# Designing a Minibinder Against a Corynebacterium Thioesterase Domain

The target is a thioesterase domain-containing protein from Corynebacterium, and the sequence used here may be one domain of it. Thioesterases are enzymes that cleave thioester bonds.

Target sequence: MSTEDNTNTSAQVHTTRIPVRWSDFDRFNHLNNVSYIEVAQEARTAFAQDEFAARGLPIPAVFVRRTEVDYFRPILPDTTAVEIDTTVVQIGTTSFTTHQSIKDRNGTVCCTVDCVQIAVDLATSSPRAITKHELGVLTQVADSAVINEATSADDSAEASADD

The site combines two surfaces. One is a strand region running from Phe63 to Tyr71, where nonpolar residues such as Val64 and Val69 sit among charged ones such as Arg65, Glu68 and Asp70. The other is helical, with Asn33, Val34, Ile37, Glu38, Gln41 and Arg44.

The binder is a 72-residue minibinder. Its first strand lies along the target's strand region, forming backbone hydrogen bonds with Thr67, Val69 and Tyr71, while its first helix covers the target's helical surface.

Starting design: NDDDDFEIRSYRFWYDDDDKAYVAILIVTDPNGNVLILTGTKDVPRPASDADDIAKEFLRAFEAAIEAFKRQ

The two are predicted to dock like this:
């Protein structure tokens, strides 16, 4: 009992439903490949709203350094909303990585999106250290076995910011 | 047929600090399982708040290129 996921205080995963519109489907009745990026962005916005703004905390300004999308299955037109799970899988000094699973109405993961984001000071447009309050929020949706002590790792010089 | 068309497998988009550019790679398989790799870059002095728009622009351009390739 001593070393398990003891940093999981609420939800290990942020889940939201993002509506998709008829215009998000191509003429072959598959969700547009671009729309997966769009809904993932909307889900990251929802995560920021739910985990920062709704708690009275300022939303950190971030720039995207990297996005990786893997397509497994098409989402079909009987889908009116996708369910997106967001977790934080890496936290560095100035960066963090979200992993998002985009699921159809049956809960099947059709696409994943990994996104590396850099915390920035908007006045200088420069990377800045993630604050303790921000770290506290990010770890609530993180697998504690993966990221708990990784924040002391030397990732300030590296773009990927993970081990 | 249409199910035998090109299948998008993965999309990679990142900022390259050395080149001061966003880089995009799309990996696609044709109906025979052959791999096609499309690449693109856009010069920017630092990572930008509109990165998601840039990523979407690349993907749209890659899809258009695939459609043009199919017509040959």
């Amino acid at each position: 009992m001593s070393t398990e996921d003891n940093t999981n205080t609420s939800a290990q995963v942020h889940t939201t439903r993002i509506p998709v519109r008829w215009s998000d489907f191509d003429r072959f009745n598959h969700l547009n490949n671009v729309s997966y990026i769009e809904v993932a962005q909307e889900a990251r916005t929802a995560f920021a709203q739910d985990e920062f703004a709704a708690r009275g905390l300022p939303i950190p300004a971030v720039f995207v350094r990297r996005t990786e999308v893997d397509y497994f299955r098409p989402i079909l037109p009987d889908t009116t909303a996708v369910e997106i799970d967001t977790t934080v899988v890496q936290i560095g000094t100035t960066s963090f990585t979200t992993h998002q699973s985009i699921k159809d109405r049956n809960g099947t993961v059709c696409c994943t999106v990994d996104c590396v984001q850099i915390a920035v000071d908007l006045a200088t447009s420069s990377p800045r250290a993630i604050t303790k309050h921000e770290l506290g929020v990010l770890t609530q949706v993180a697998d504690s076995a993966v990221i708990n002590e990784a924040t002391s790792a030397d990732d300030s010089a590296e773009a990927s910011a993970d081990d | 047929n249409d199910d035998d068309d090109f299948e998008i497998r993965s999309y990679r988009f990142w900022y390259d600090d050395d080149d001061k550019a966003y880089v995009a790679i799309l990996i696609v398989t044709d109906p025979n399982g052959n791999v096609l790799i499309l690449t693109g870059t856009k010069d920017v002095p630092r990572p930008a708040s509109d990165a998601d728009d840039i990523a979407k622009e690349f993907l749209r351009a890659f899809e258009a290129a695939i459609e043009a390739f199919k017509r040959q």

All structures here are computed models, and whether each change helps or hurts binding is likewise a computed prediction that no experiment has confirmed. Each variant is built on the working design, the best one so far.

## Tyr11Leu

Tyr11 sits in the middle of the binder's first strand. What happens when this large aromatic residue becomes leucine?

The modelled interface improves, and Leu11 joins the working design. Tyr11 packs against the target's Ile37 and Val69; Leu11 keeps Val69 and the backbone hydrogen bond there, but gives up Ile37. Nearby, Ala48 gains a backbone hydrogen bond with Val64, while Asp52 loses its hydrogen bond to Gln41. With contacts both won and lost, the list doesn't clearly explain the gain.

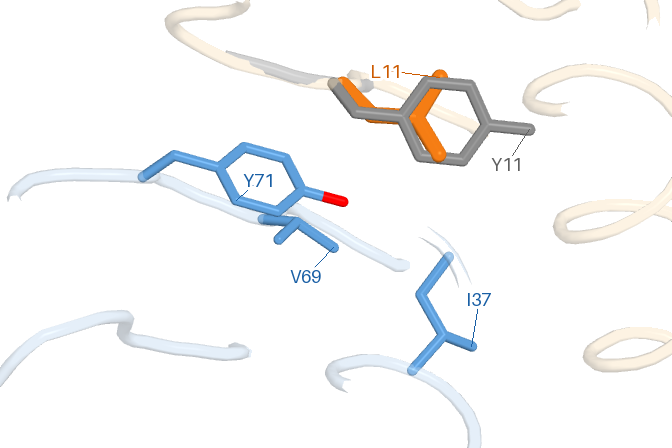
Tyr11Leu beside the target's Ile37, Val69 and Tyr71, with the old side chain gray, the new one orange and the target's residues blue. Here and below, any dashes link polar atoms that lie close in one sampled model; only those that persist from model to model count as bonds in the text.

## Arg9Tyr, Phe13Trp, Tyr15Glu and Leu59Ile

Three of these changes fall on the first strand and one on the first helix. Can the interface absorb all four?

It deteriorates badly, and the working design stands. The model no longer settles on a reliable placement, so there are no new contacts to read. In the working design, residues 9, 13 and 15 form backbone hydrogen bonds with the target's Tyr71, Thr67 and Arg65, and Leu59 packs on Asn33 and Val34. One possible factor is Phe13Trp, which puts a bulkier ring where Phe13 packs on Thr67, but the four changes can't be separated.

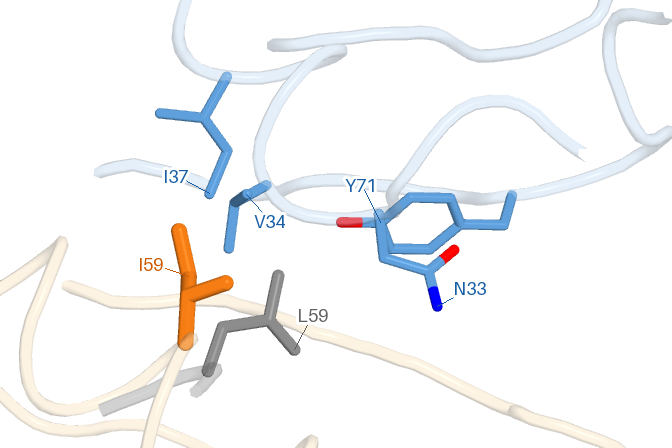
Leu59Ile laid onto the earlier design's pose, near the target's Asn33, Val34, Ile37 and Tyr71.

## Arg9Phe, Arg12Gln, Tyr22Trp and Leu59Arg

Here two strand arginines lose their charge, Tyr22 on the second strand becomes tryptophan, and Leu59 on the helix becomes arginine. How does the design fare?

The modelled interface deteriorates badly again, with no trustworthy pose, and nothing is carried forward. Arg12 normally forms salt bridges with the target's Glu68 and Asp70, and Leu59 packs on Asn33 and Val34. Neutral glutamine can't form those salt bridges, which probably contributes, though the group hides each change's share.

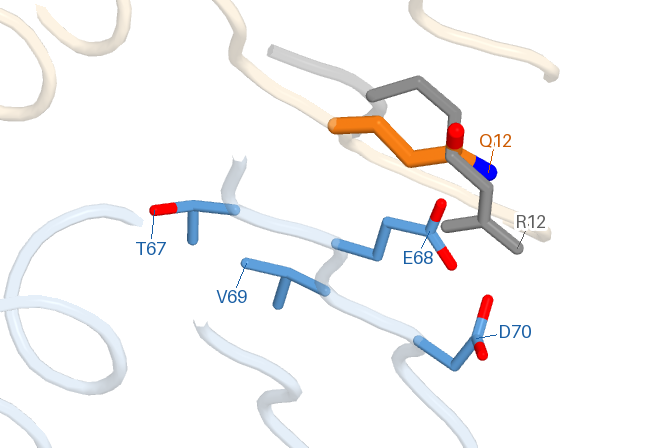
Arg12Gln laid onto the earlier design's pose, near the target's Thr67, Glu68, Val69 and Asp70.

## Asp3Ser, Ser10Asp, Lys56Val and Glu63Gln

These changes are spread across an early loop, the first strand and two helix positions. Does rearranging the charges suit the site?

No: the modelled interface deteriorates badly, the binder's placement becomes uncertain, and the working design is kept. Asp3 has no steady contact to lose. Ser10 lies lightly against Val69, Asp70 and Tyr71, Lys56 forms a salt bridge with Glu38, and Glu63 hydrogen-bonds to Asn33. Ser10Asp may hurt by bringing a negative charge close to the target's Asp70, but that is only an inference from a mixed group.

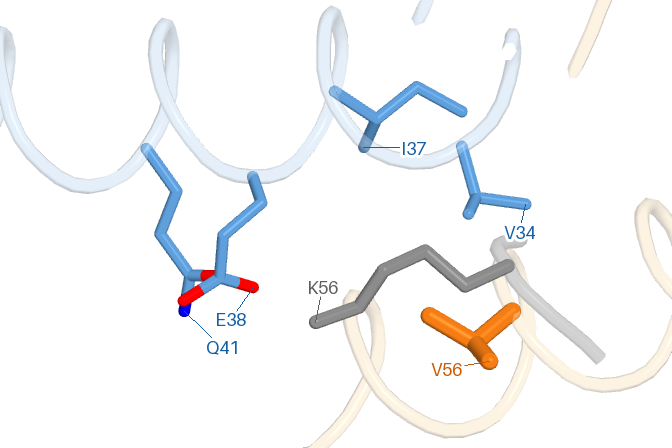
Lys56Val laid onto the earlier design's pose, near the target's Val34, Ile37, Glu38 and Gln41.

## Ile8Val and Lys56Val

Lys56Val returns, now paired only with a slight trimming of Ile8 at the start of the first strand. Is valine acceptable at position 56 after all?

The modelled interface improves, and both changes are carried forward. Val56 still packs on the target's Val34 and Ile37, although the salt bridge from Lys56 to Glu38 is gone. Val8 touches Asn33 as well as Tyr71. A nonpolar side chain plausibly suits the Val34 and Ile37 surface, but the two changes share the credit. The result also suggests that Lys56Val alone did not sink the previous group.

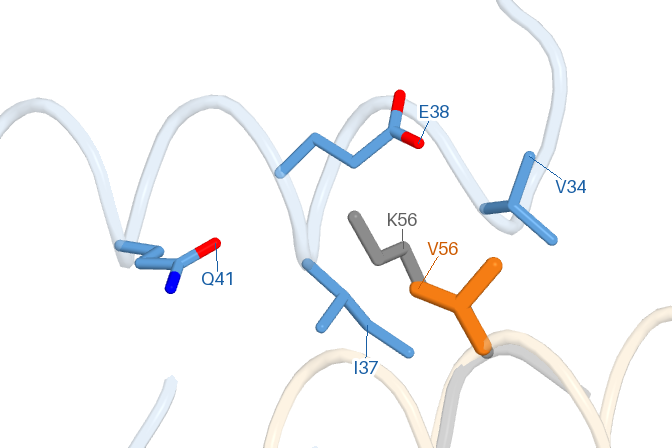
Lys56Val near the target's Val34, Ile37, Glu38 and Gln41.

## Asp5Asn, Arg12Ile, Phe13Gln and Leu59Arg

This variant makes Arg12 nonpolar and Phe13 polar, side by side on the first strand, while altering Asp5 in a loop and Leu59 on the helix. Does the swap of character work?

The modelled interface deteriorates badly, without a dependable pose, so the working design is unchanged. What is at stake is Arg12's pair of salt bridges with Glu68 and Asp70, Phe13's packing on Thr67, Asp5's contact with Phe28, and Leu59's packing on Asn33 and Val34. Isoleucine has no charge to offer the two acidic residues, a likely but unisolated part of the loss.

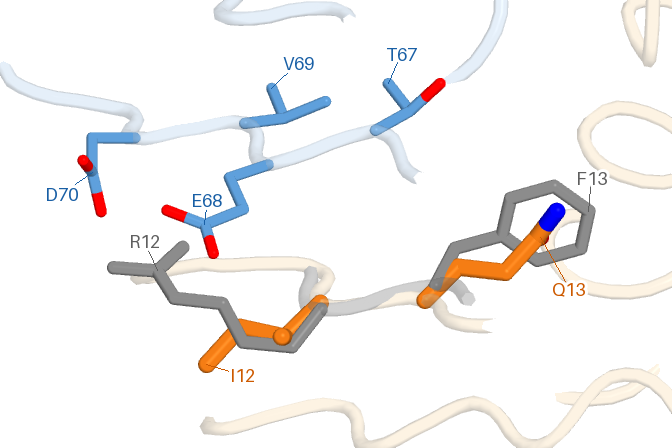
Arg12Ile and Phe13Gln laid onto the earlier design's pose, near the target's Thr67, Glu68, Val69 and Asp70.

## Pro47Leu, Ala48Ser, Ser49Pro and Leu59Met

Three neighboring loop residues change together, along with Leu59 on the helix. What does the reshaped loop do?

The modelled interface improves, and all four changes enter the working design. Pro47 packs only on the target's Phe63, whereas Leu47 also reaches Arg65 and Ile118. Met59 keeps Asn33 and Val34 and adds Ile37 and Tyr71. Pro49 holds the contact with Phe63, while Ser48 trades a backbone hydrogen bond with Val64 for light touches. The wider nonpolar contact at 47 and 59 may account for the gain, but no single change can claim it.

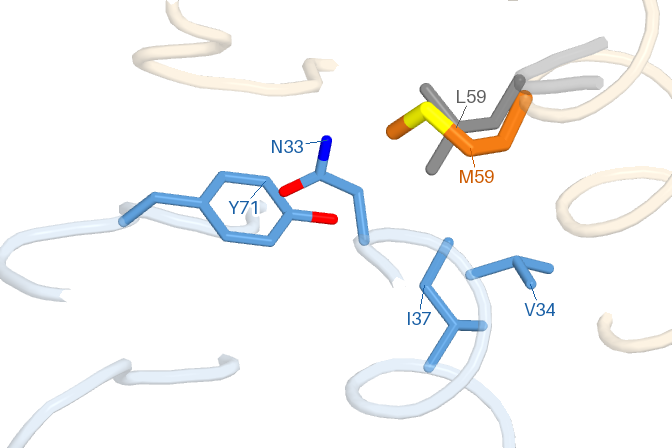
Leu59Met near the target's Asn33, Val34, Ile37 and Tyr71.

## Asp53Glu

Asp53 is on the first helix, and glutamate keeps its charge while lengthening the side chain. Is the extra reach useful?

The modelled interface holds level, so the change is not adopted. Asp53 has no steady contact with the target, and Glu53 manages only a glancing one with Gln41. A conservative change at a position with so little contact would be expected to matter little.

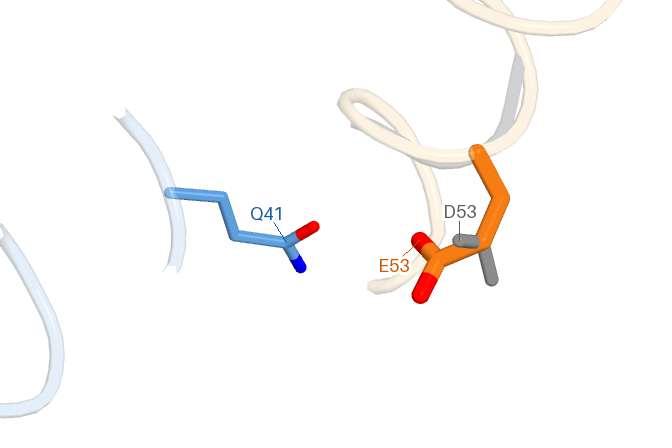
Asp53Glu near the target's Gln41.

## Leu11Phe, Arg12His, Arg60Met and Glu63Tyr

Two adjacent strand residues and two helix residues change here, and both arginines are replaced. Can the interface do without them?

In this combination it deteriorates badly: the pose is lost and the working design remains. Arg12 bridges to Glu68 and Asp70, Arg60 bridges to Glu38, Leu11 packs on Val69, and Glu63 hydrogen-bonds to Asn33. Weakening the positive charge opposite three acidic target residues is a reasonable suspect, though not a proven one.

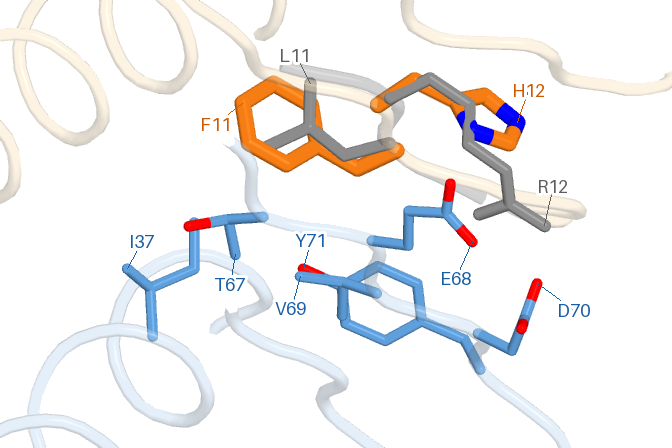
Leu11Phe and Arg12His laid onto the earlier design's pose, near the target's Ile37, Thr67, Glu68, Val69, Asp70 and Tyr71.

## Ser48Leu

Ser48 lies in the loop beside Leu47. Would a larger, nonpolar side chain find something to hold?

The modelled interface deteriorates, and Ser48 stays. Its light contact with the target's Phe63 and Val64 disappears, Leu48 finds no steady partner, and neighboring Leu47 loses Ile118. The added bulk probably disturbs the loop's fit, since this is the only change made.

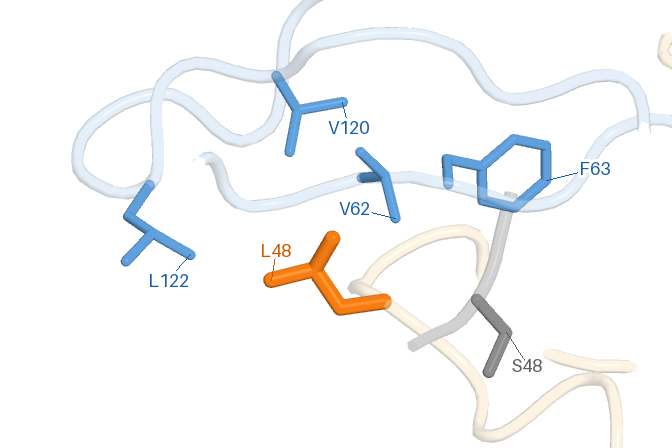
Ser48Leu near the target's Val62, Phe63, Val120 and Leu122.

## Glu63Leu

Glu63 sits further along the first helix. Does it matter if its charge gives way to a nonpolar side chain?

Hardly: the modelled interface is about as good as before, and the working design keeps Glu63. The hydrogen bond to the target's Asn33 is lost, and Leu63 brushes Asn33 and Val34 instead. Light nonpolar contact may offset the missing polar one.

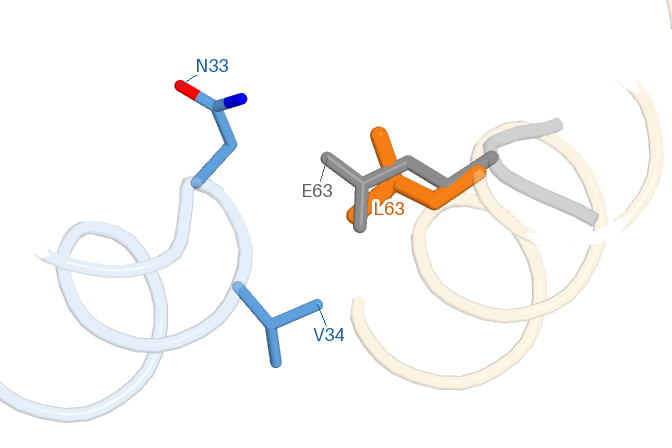
Glu63Leu near the target's Asn33 and Val34.

## Arg9Leu, Ser10Phe, Val56Leu and Arg60Ile

All four changes bring in larger or more nonpolar side chains, two on the strand and two on the helix. Does more greasy surface mean a better interface?

Not here: it deteriorates, and none of the changes is kept. Phe10 packs on Glu68, Val69 and Asp70, and Leu56 spreads over Val34, Ile37, Glu38 and Gln41. Yet Arg60's salt bridge with Glu38 is gone, Arg12 loses its salt bridge with Asp70 and its hydrogen bond to the backbone of Val69, and Met59 loses Tyr71. The added packing apparently doesn't repay the lost charge pairing, though the group can't say which change matters most.

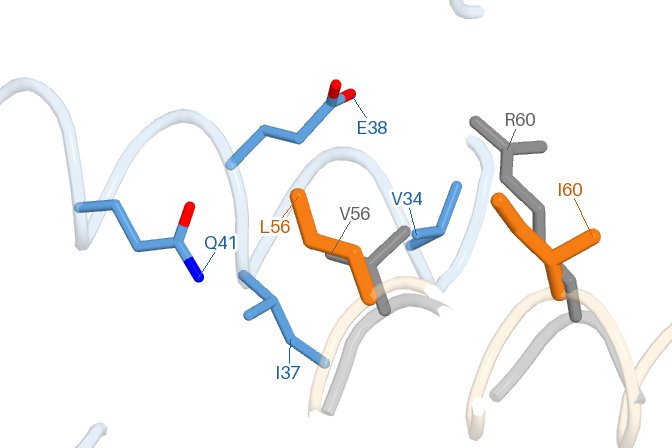
Val56Leu and Arg60Ile near the target's Val34, Ile37, Glu38 and Gln41.

## Asp17Thr, Leu47Lys, Asp52Phe and Val56Ala

Two acidic residues become neutral, Leu47 in the loop gains a charge, and Val56 on the helix shrinks. How well is this tolerated?

Poorly: the modelled interface deteriorates badly, no firm placement survives, and the working design continues. Asp17 and Asp52 form salt bridges with the target's Arg65 and Arg44, Leu47 packs on Phe63, Arg65 and Ile118, and Val56 packs on Val34 and Ile37. Losing both acids opposite arginines plausibly hurts, but the blame remains shared.

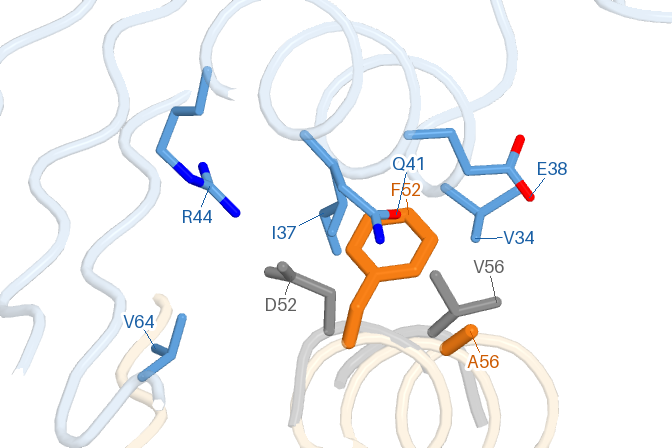
Asp52Phe and Val56Ala laid onto the earlier design's pose, near the target's Val34, Ile37, Glu38, Gln41, Arg44 and Val64.

## Arg9Tyr, Arg12Gln, Tyr22Phe and Val56Ile

Arg12Gln reappears with different company: Arg9Tyr on the same strand, Tyr22Phe on the second strand and Val56Ile on the helix. Does it do better this time?

The pose survives, but the modelled interface still deteriorates, so the working design is untouched. Gln12 hydrogen-bonds to the target's Arg66 and packs on Glu68, without the salt bridges to Glu68 and Asp70. Phe22 has no hydroxyl, so the hydrogen bond to Val64's backbone is lost. Ile56 swaps Ile37 for Glu38, while Tyr9 keeps its backbone hydrogen bond with Tyr71. The missing polar contacts are a likely cause, shared among the changes.

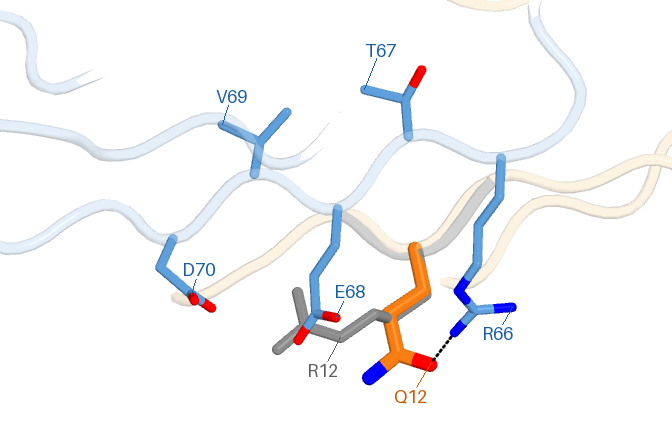
Arg12Gln near the target's Arg66, Thr67, Glu68, Val69 and Asp70.

## Leu11Tyr

This change restores the original tyrosine on the first strand, now in a design altered elsewhere. Is leucine still the better choice?

Neither is clearly ahead: the modelled interface stays about the same, and Leu11 is retained. Tyr11 recovers packing on the target's Ile37 while holding Val69 and its backbone hydrogen bond, but Val56 loses Ile37. That exchange fits a level result, and it suggests that the earlier advantage of leucine depended on its surroundings.

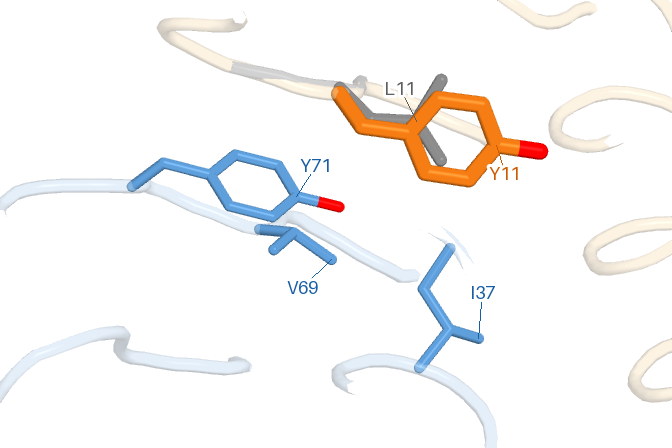
Leu11Tyr near the target's Ile37, Val69 and Tyr71.

## Asp3Pro

Asp3 belongs to the loop ahead of the first strand. Does proline there affect the interface?

There is no real difference in the modelled interface, and Asp3 stays. Neither residue has a steady contact with the target, which is probably why so little changes.

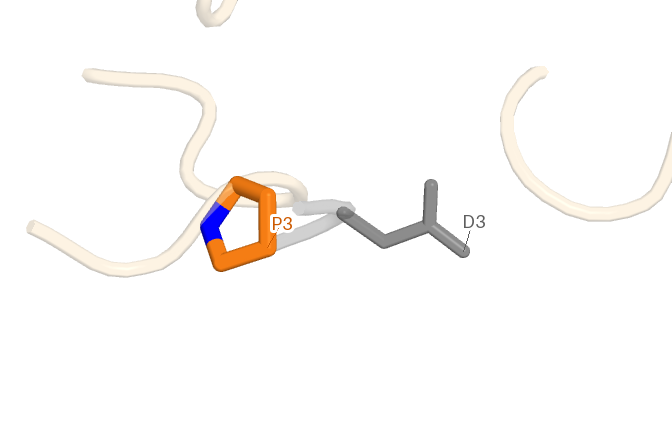
Asp3Pro, with the old binder laid onto the new pose and no target residue close enough to be drawn.

## Val44Ala and Asp53Glu

Asp53Glu comes back beside Val44Ala, a trimming in a loop. Does the pair achieve anything?

The modelled interface is again essentially unchanged, and the working design stands. None of the old or new side chains has a steady contact with the target. Tyr22 does lose its hydrogen bond to Val64's backbone, so that bond alone may not be decisive.

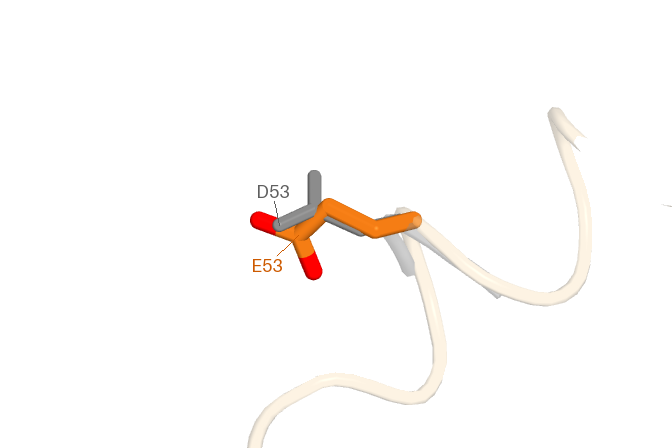
Asp53Glu, with no target residue close enough to be drawn.

## The best design

The best design overall is the one reached with the loop changes and Leu59Met. It carries Ile8Val, Tyr11Leu, Pro47Leu, Ala48Ser, Ser49Pro, Lys56Val and Leu59Met, and its modelled interface is far better than the starting design's.

Final design: NDDDDFEVRSLRFWYDDDDKAYVAILIVTDPNGNVLILTGTKDVPRLSPDADDIAVEFMRAFEAAIEAFKRQ

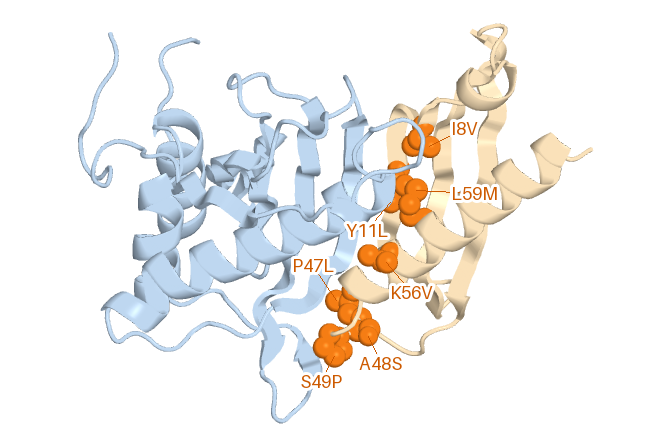
The whole final complex, with the target pale blue, the binder pale orange and the side chains that differ from the start shown as orange spheres.

## What this target wants from a binder

The predictions favor a first strand that keeps its backbone hydrogen bonds with the target's Arg65, Thr67, Val69 and Tyr71. On that strand, position 12 favors arginine, facing Glu68 and Asp70: every variant that replaces it deteriorates, though always alongside other changes. Position 11 accepts leucine or tyrosine against Val69.

On the helix, positions 56 and 59 favor nonpolar side chains against Val34 and Ile37. Valine and methionine appear in the variants that improve, while arginine at 59 appears only in ones that fail. Size matters too, since leucine, isoleucine and alanine at 56 all occur in groups that deteriorate. Arg60 opposite Glu38, Asp52 opposite Arg44, and Asp17 in the loop opposite Arg65 look worth keeping, though none was tested alone.

In the loop, leucine at 47 suits the surface around Phe63 and Ile118, while position 48 should stay small, the one warning here that rests on a single change. Positions 3 and 53 seem free to vary, and 63 tolerates leucine. The main things to avoid are giving up charge pairs for extra nonpolar bulk, and placing a negative charge near Asp70.